Mutational analysis of a nanobody designed against ferredoxin

The starting design was a 125-residue nanobody (VHH), modelled against a loop and an adjoining helix of ferredoxin. All structures and binding outcomes described here were computed, and none came from an assay.

Target sequence: MADIHDAFPENIEGPYYVDEQCIACGICPTEAPDHFKMSDDESHAYVYKQPENEEEESACDDALSSCPVSAIGDDG

Starting nanobody sequence: DVQLVESGGGLVQPGGSLRLSCAASGRTDSIYMMGWFRQAPGKEREFVVAIRRSGRTRDAVSLEGRFTISRDNAKNTVYLQINSLRPEDTAVYYCASISEVYDYGSGEYVIEIYWGQGTLVTVSS

Predicted complex (target, then binder):
């Protein structure tokens, strides 16, 4: 379960975030490329754009569900 | 596309050590990350440790550094060294690999996770 207190600083403010559990697997930027991207050194992913409608929220939820280490939270 | 076979599980005493192996076969050139997860009876599967193609590793902080991953690229095999074993480490340990795979249905590359069958580690109490 993700913890907002461990979220990476690159996350743009909003409900979705990536925390320090991230293993840089690349799944979330592949699932939701409009919202998640890898850091410049590829050590982790982060949220660069929060969802603005229900379709985008569903995409972020799909990425959240697909994370093998549960590093994505929606309580931010 | 990728097959993973774990081995090395067994019964160990508290304080002991164990080394697990995971051999990958099939389309191993698509793999860019391998790692270990575990599932204790009645609990959810949890992350243990992973290693990227670059050799960079990542481990779960809660495990206090007792779990070390290493890799033999020539054999497409990763190893999990488990030290200072405790009864709460009793679990089925699963190897996982993460691959970039072409999906003919979508015409795009997707990321796929492949799982092994698991190997049981029992630490006597």
């Amino acid at each position: 379960m993700a913890d907002i207190h461990d979220a990476f600083p690159e996350n743009i403010e909003g409900p979705y975030y990536v925390d320090e559990q991230c293993i840089a697997c690349g799944i979330c930027p592949t699932e939701a490329p409009d919202h998640f991207k890898m850091s410049d050194d590829e050590s982790h992913a982060y949220v660069y754009k929060q969802p603005e409608n229900e379709e985008e929220e569903s995409a972020c939820d799909d990425a959240l569900s697909s994370c093998p280490v549960s590093a994505i939270g929606d309580d931010g | 596309d990728v097959q993973l076979v774990e081995s090395g599980g067994g019964l160990v005493q508290p304080g002991g050590s164990l080394r697990l192996s995971c051999a990958a076969s099939g389309r191993t050139d698509s793999i860019y990350m391998m790692g270990w997860f575990r599932q204790a009876p009645g609990k959810e599967r949890e992350f243990v440790v992973a290693i990227r193609r670059s050799g960079r590793t990542r481990d779960a902080v809660s495990l206090e550094g007792r779990f070390t991953i290493s890799r033999d690229n020539a054999k497409n095999t990763v190893y999990l060294q488990i030290n200072s074993l405790r009864p709460e480490d009793t679990a089925v340990y699963y190897c996982a690999s993460i691959s970039e795979v072409y999906d003919y249905g979508s015409g795009e590359y997707v990321i796929e996770i492949y799982w092994g069958q698991g190997t049981l580690v029992t630490v006597s109490s």

Residues are numbered sequentially along each chain, not by an antibody scheme. In the nanobody's CDR1, Y32 lay against target C25 and hydrogen-bonded to its backbone, while M33 touched target I23 and C25. In CDR2, R52 hydrogen-bonded to the target backbone at A24, and R58 did so at E20 and C22. From CDR3, I111 contacted target I27 and T30, and I113 contacted target I27 and P68. The framework also took part, with F37 against target P68 and V69, and F47 against target I23 and V69. Every trial mutated the current lead, meaning the best design up to that point, and was compared with it.

Trial 1. R56->K changed a CDR2 arginine that only grazed target E42. With the lysine present, the binder's hold on the target was predicted to stay about the same. K56 made no steady contact with the target. The exchange kept the positive charge and gave up only a marginal contact, which probably explains the lack of effect. The starting design remained the lead.

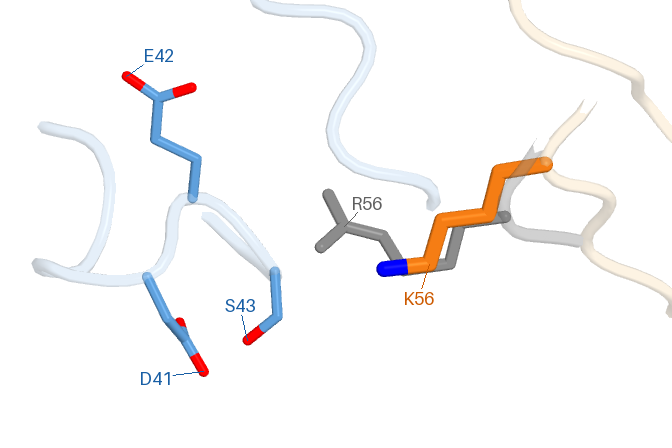
R56->K near target D41, E42 and S43, with the old side chain in gray, the new one in orange and target residues in blue. The close-ups each come from a single predicted structure, whose polar contacts are dashed; a bond that most other predictions lack is treated as absent in the text.

Trial 2. R52->Y/I113->G replaced the CDR2 arginine bonded to the backbone of target A24 and the CDR3 isoleucine resting on target I27 and P68. The variant was expected to bind less well, and it was not kept. It could not be placed on the target with confidence, so its contacts were unknown. Losing a charged hydrogen-bond donor or a hydrophobic side chain could each have been costly, and the trial did not separate the two.

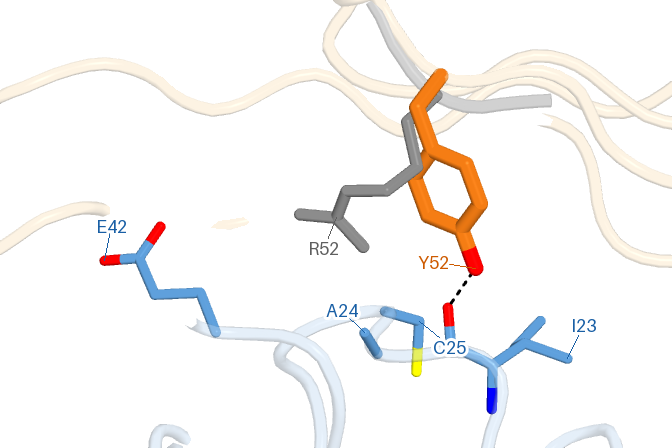
R52->Y with target I23, A24, C25 and E42.

Trial 3. I111->L altered the CDR3 residue lying against I27 and T30 of the target helix. Compared with the current lead, it was predicted to enhance affinity, and it was carried forward. L111 sat against target G26 and I27. Binder I98 gained contact with target I27 as binder I113 lost it, binder R58 reached target I23, and the hydrogen bond from binder Y32 moved from the backbone of target C25 to that of A24. Leucine is as large as isoleucine but branches farther from the backbone, so the change of shape may have let CDR3 settle more easily.

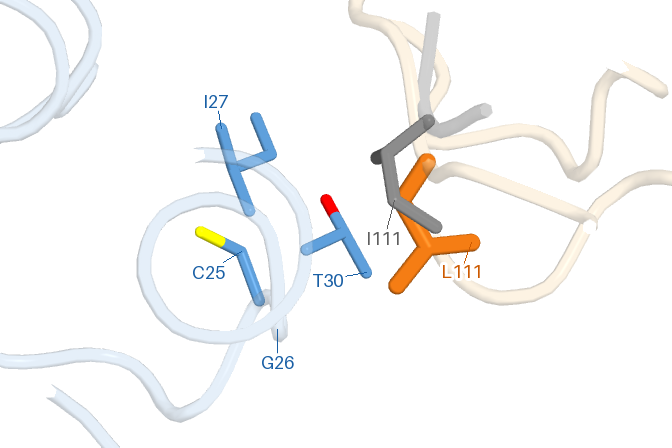
I111->L with target C25, G26, I27 and T30.

Trial 4. M33->L concerned the CDR1 methionine that touched target I23 and C25. Modelled binding worsened, and the methionine was retained. No reliable placement emerged for the variant. Both residues are hydrophobic, which suggested that the site depended on the unbranched, flexible shape of methionine.

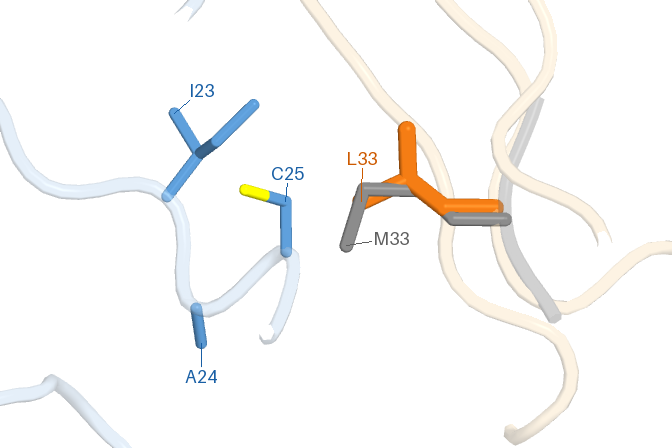
M33->L with target I23, A24 and C25.

Trial 5. L111->A shortened the CDR3 side chain that met target G26 and I27. With alanine there, the predicted hold on the target was about unchanged, and the lead kept its leucine. A111 still touched target I27. Binder Y32 returned to the backbone of target C25, and binder I113 again replaced I98 against target I27. Bulk at position 111 thus appeared dispensable, and the earlier gain may have owed more to removing isoleucine's branch beside the backbone than to leucine's own contacts.

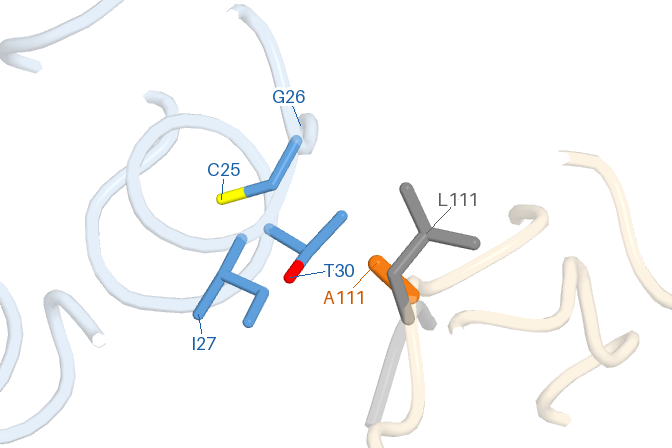
L111->A with target C25, G26, I27 and T30.

Trial 6. R53->S/S106->R changed a residue in CDR2 and another in CDR3, neither of which had steady contact with the target. The variant was expected to bind more tightly and became the lead. S53 remained uninvolved, whereas R106 hydrogen-bonded to the backbone of target T30 and E31. Binder L111 also came to rest on target T30, with a hydrogen bond from its own backbone. Arginine is long and positively charged, which suits exposed carbonyl oxygens on an acidic target. R106 was therefore the more plausible source of the gain, although neither mutation was tested alone.

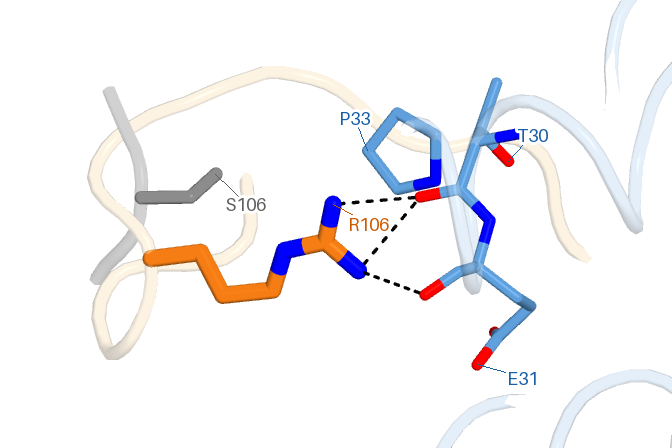
S106->R with target T30, E31 and P33.

Trial 7. R52->K/R56->Y replaced two CDR2 arginines that by now engaged an acidic target loop. R52 was bonded to the backbone of target E42, while R56 was bonded to the backbone of target D41 and touched S43. Relative to the current lead, the pair was predicted to roughly preserve affinity, and it was not adopted. K52 kept the bond to target E42 and leaned on A24. Y56 had no lasting contact, and binder Y32 lost its bond to target A24. The contacts of R56 seemed to contribute little, unless the lysine had made up for them.

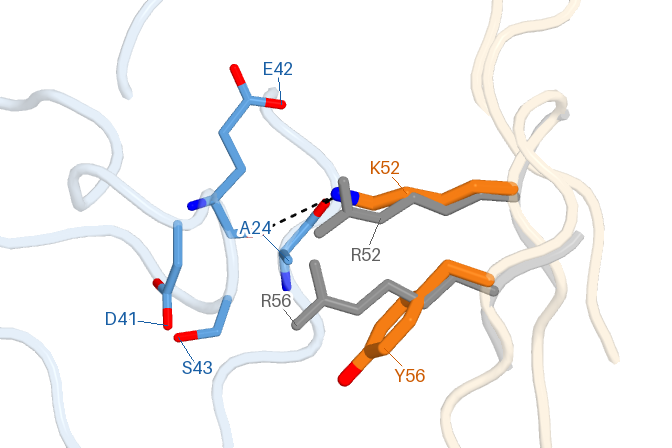
R52->K/R56->Y with target A24, D41, E42 and S43.

Trial 8. R52->K was then tested alone, at the arginine bonded to the backbone of target E42. Computed binding held about level, and the lead was unchanged. K52 touched target A24 and hydrogen-bonded to the backbone of A24 and E42, while binder Y32 again lost its bond to A24. Either long, positively charged side chain could apparently serve here. Since the lysine alone was neutral, R56->Y had probably been close to neutral as well.

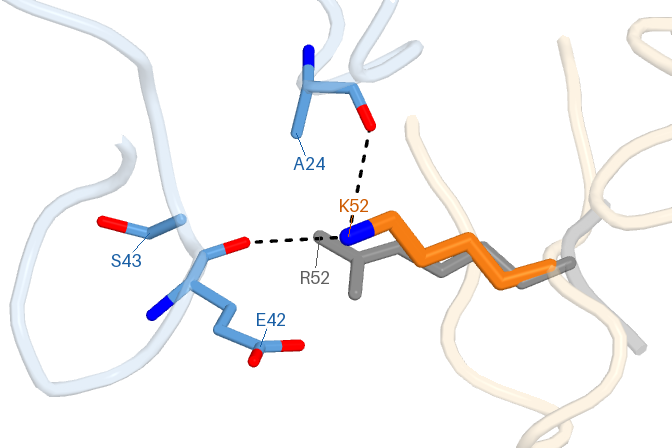
R52->K with target A24, E42 and S43.

Trial 9. E112->R reversed the charge of a CDR3 residue that had no steady target contact. With the arginine in place, the binder's hold was predicted to tighten, and the mutation was kept. R112 only brushed target I27, too little to explain the result. The target is rich in aspartate and glutamate, so the likelier cause was a better match of overall charge.

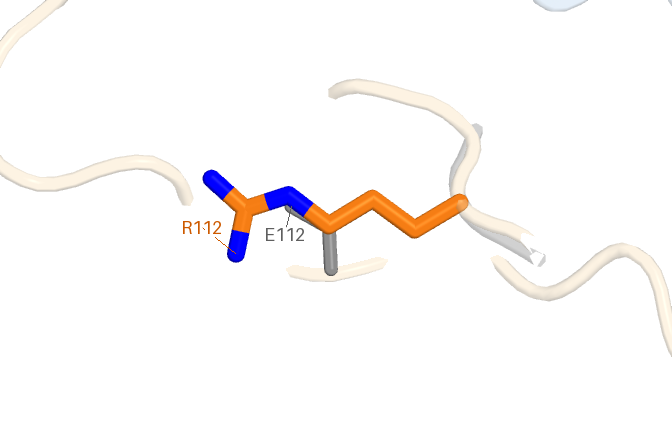
E112->R, with no target residue close enough to be drawn.

Trial 10. T57->I placed a hydrophobic side chain at a CDR2 position that had not engaged the target. The variant was expected to bind more strongly, and it became the lead. I57 made no steady contact either, so the contacts did not account for the gain. An indirect effect on the shape of CDR2 was possible but was not shown.

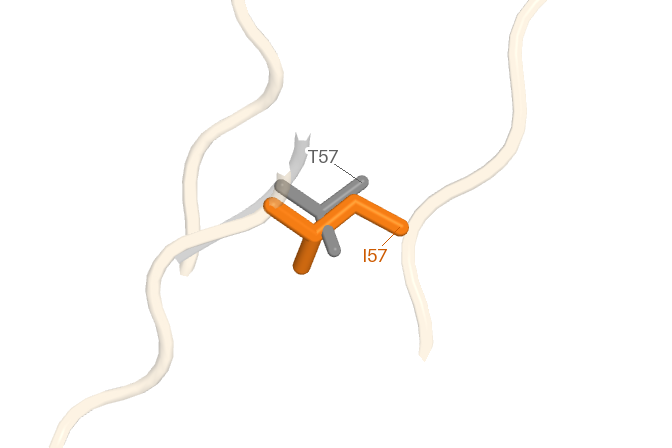
T57->I, with no target residue near enough to appear.

Trial 11. Y32->G removed the CDR1 tyrosine side chain that lay on target C25 and bonded to the backbone of target A24. Compared with the current lead, it was predicted to reduce affinity, and the tyrosine stayed. G32 had no stable contact with the target. Binder R52 shifted its bond from target E42 to A24, and binder R56 left target S43. Glycine probably cost both the ring's cover over target C25 and some rigidity in CDR1.

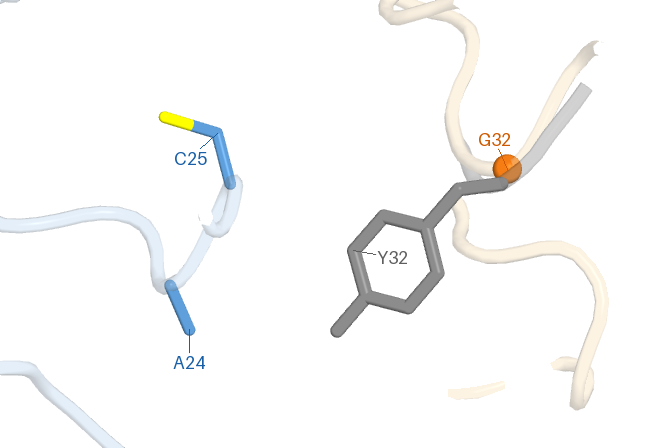
Y32->G with target A24 and C25.

Trial 12. R52->F put an aromatic ring in place of the CDR2 arginine bonded to the backbone of target E42. Modelled binding worsened sharply, and the mutation was dropped. F52 rested on target A24 but could not donate a side-chain hydrogen bond. Binder R56 lost target D41 and S43, and binder M33 lost target C25. New bonds from binder R58 to the backbone of target I23 and S43 evidently did not compensate. Given the tolerated lysine and the poorer tyrosine-containing variant, position 52 appeared to need a flexible, positively charged donor.

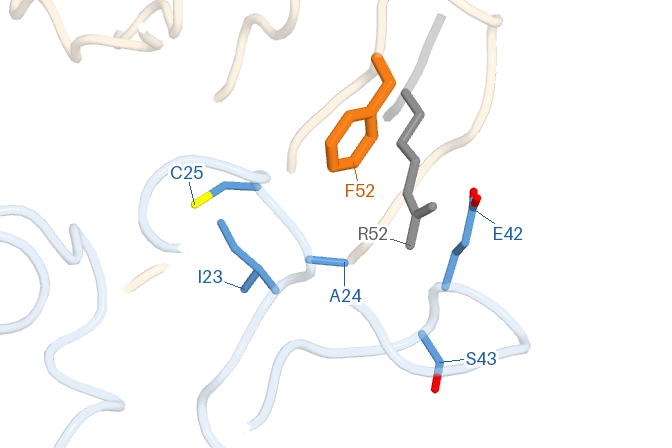
R52->F with target I23, A24, C25, E42 and S43.

Trial 13. M33->F enlarged the CDR1 residue that, in the current lead, touched target C25. With phenylalanine present, the hold on the target was predicted to loosen greatly, and the lead was unchanged. F33 contacted target I23 and C25, and binder R52 gained contact with target A24. However, binder Y32 lost its bond to target A24, and binder R56 parted from target S43. The rigid ring may have displaced its neighbours. As with leucine, hydrophobicity seemed insufficient without methionine's slender shape.

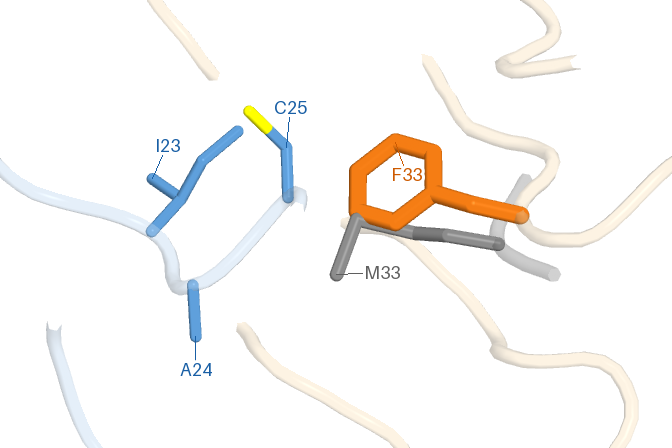
M33->F with target I23, A24 and C25.

Trial 14. E108->R reversed the charge of another CDR3 glutamate without steady target contact. The variant was expected to bind more tightly and was taken forward. R108 hydrogen-bonded to the backbone of target T30 and E31 and lay against P33, while binder R106 gave up its bonds to that same backbone. Because those bonds were essentially handed over, the gain more likely came from the contact with target P33 and the replacement of a negative charge near an acidic surface.

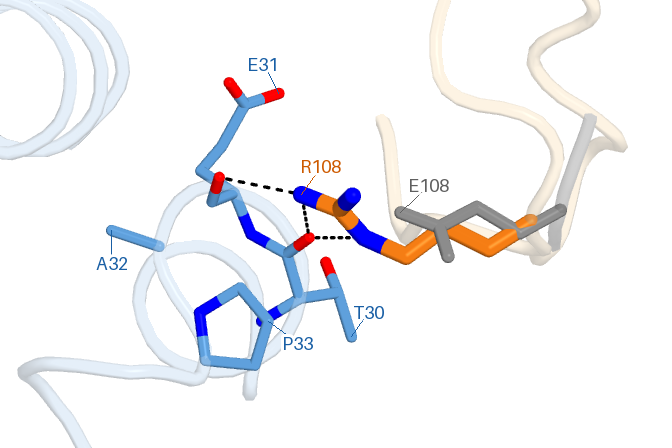
E108->R with target T30, E31, A32 and P33.

Trial 15. Y32->L/I98->K changed two residues that met target C25. Y32 in CDR1 also bonded to the backbone of target A24, and I98 in CDR3 also touched target I27. Against the current lead, the pair was predicted to reduce affinity severely, and it was discarded. The variant's position on the target was too uncertain to assign contacts. Leucine lacks tyrosine's ring and hydroxyl, and lysine would have brought a charge into a nonpolar patch. Either could have been responsible, but added positive charge evidently did not guarantee a predicted gain.

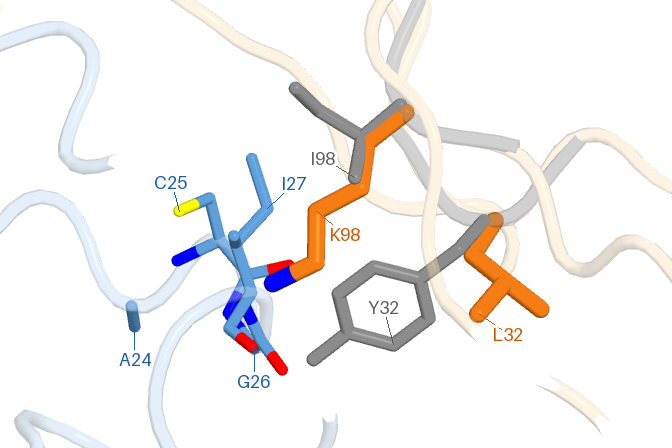
Y32->L/I98->K laid onto the earlier design's pose, with target A24, C25, G26 and I27.

Trial 16. V110->L/L111->H altered adjacent CDR3 residues. V110 touched target T30, while L111 touched target G26, I27 and T30 and bonded to T30 through its own backbone. Computed binding improved, and both mutations were kept. L110 stayed on target T30, and H111 retained the leucine's contacts while adding a hydrogen bond to the backbone of target C25. Binder M33 also regained target I23. Histidine can both pack and donate a hydrogen bond, which may have suited this junction of loop and helix, but its effect was not separated from that of L110.

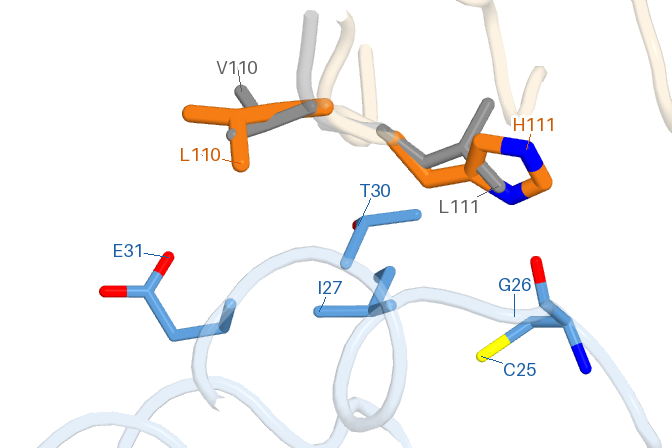
V110->L/L111->H with target C25, G26, I27, T30 and E31.

The lead after trial 16 was the best design overall. It differed from the start by R53->S/T57->I/S106->R/E108->R/V110->L/I111->H/E112->R. It was predicted to bind far better than the starting design, and its interface was modelled with confidence.

Final nanobody sequence: DVQLVESGGGLVQPGGSLRLSCAASGRTDSIYMMGWFRQAPGKEREFVVAIRSSGRIRDAVSLEGRFTISRDNAKNTVYLQINSLRPEDTAVYYCASISEVYDYGRGRYLHRIYWGQGTLVTVSS

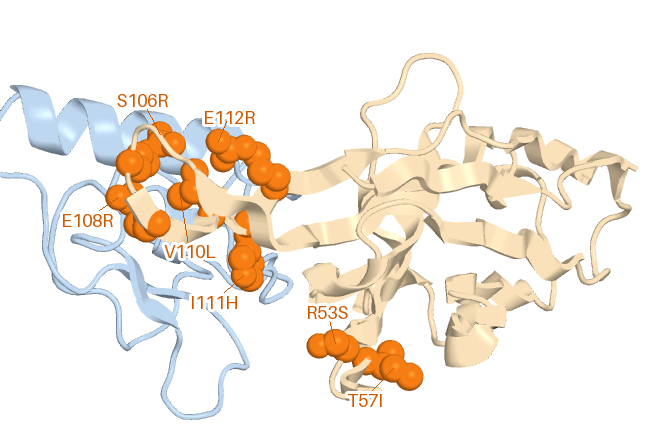
The whole final complex, with the target in pale blue, the binder in pale orange and the side chains that differ from the start as orange spheres.

The predictions favored a hydrophobic centre covering target I23, C25 and I27. On the binder, this meant tyrosine at 32, slender methionine at 33 and isoleucine at 98, although I98 was never changed alone. Binder F37, F47 and I113 extended this surface over target P68 and V69, but their individual importance was not tested. Position 111 tolerated a small side chain, and the best design used histidine there, next to L110, to meet the target helix and bond to the backbone of target C25.

Around that centre, the predictions favored long, positively charged side chains. Binder position 52 accepted arginine or lysine toward the backbone of target E42, whereas position 56 was permissive. Binder R58, never mutated, bonded to the backbone of target E20 and C22. In the final model, binder R108 bonded to the backbone of target T30 and E31, and binder R106 formed a salt bridge with target E31. The features to avoid, according to these predictions, were glutamate at binder positions 108 and 112, an aromatic ring at 52, a branched or aromatic replacement for M33, loss of the Y32 side chain and, less certainly, a charge at 98 or glycine at 113.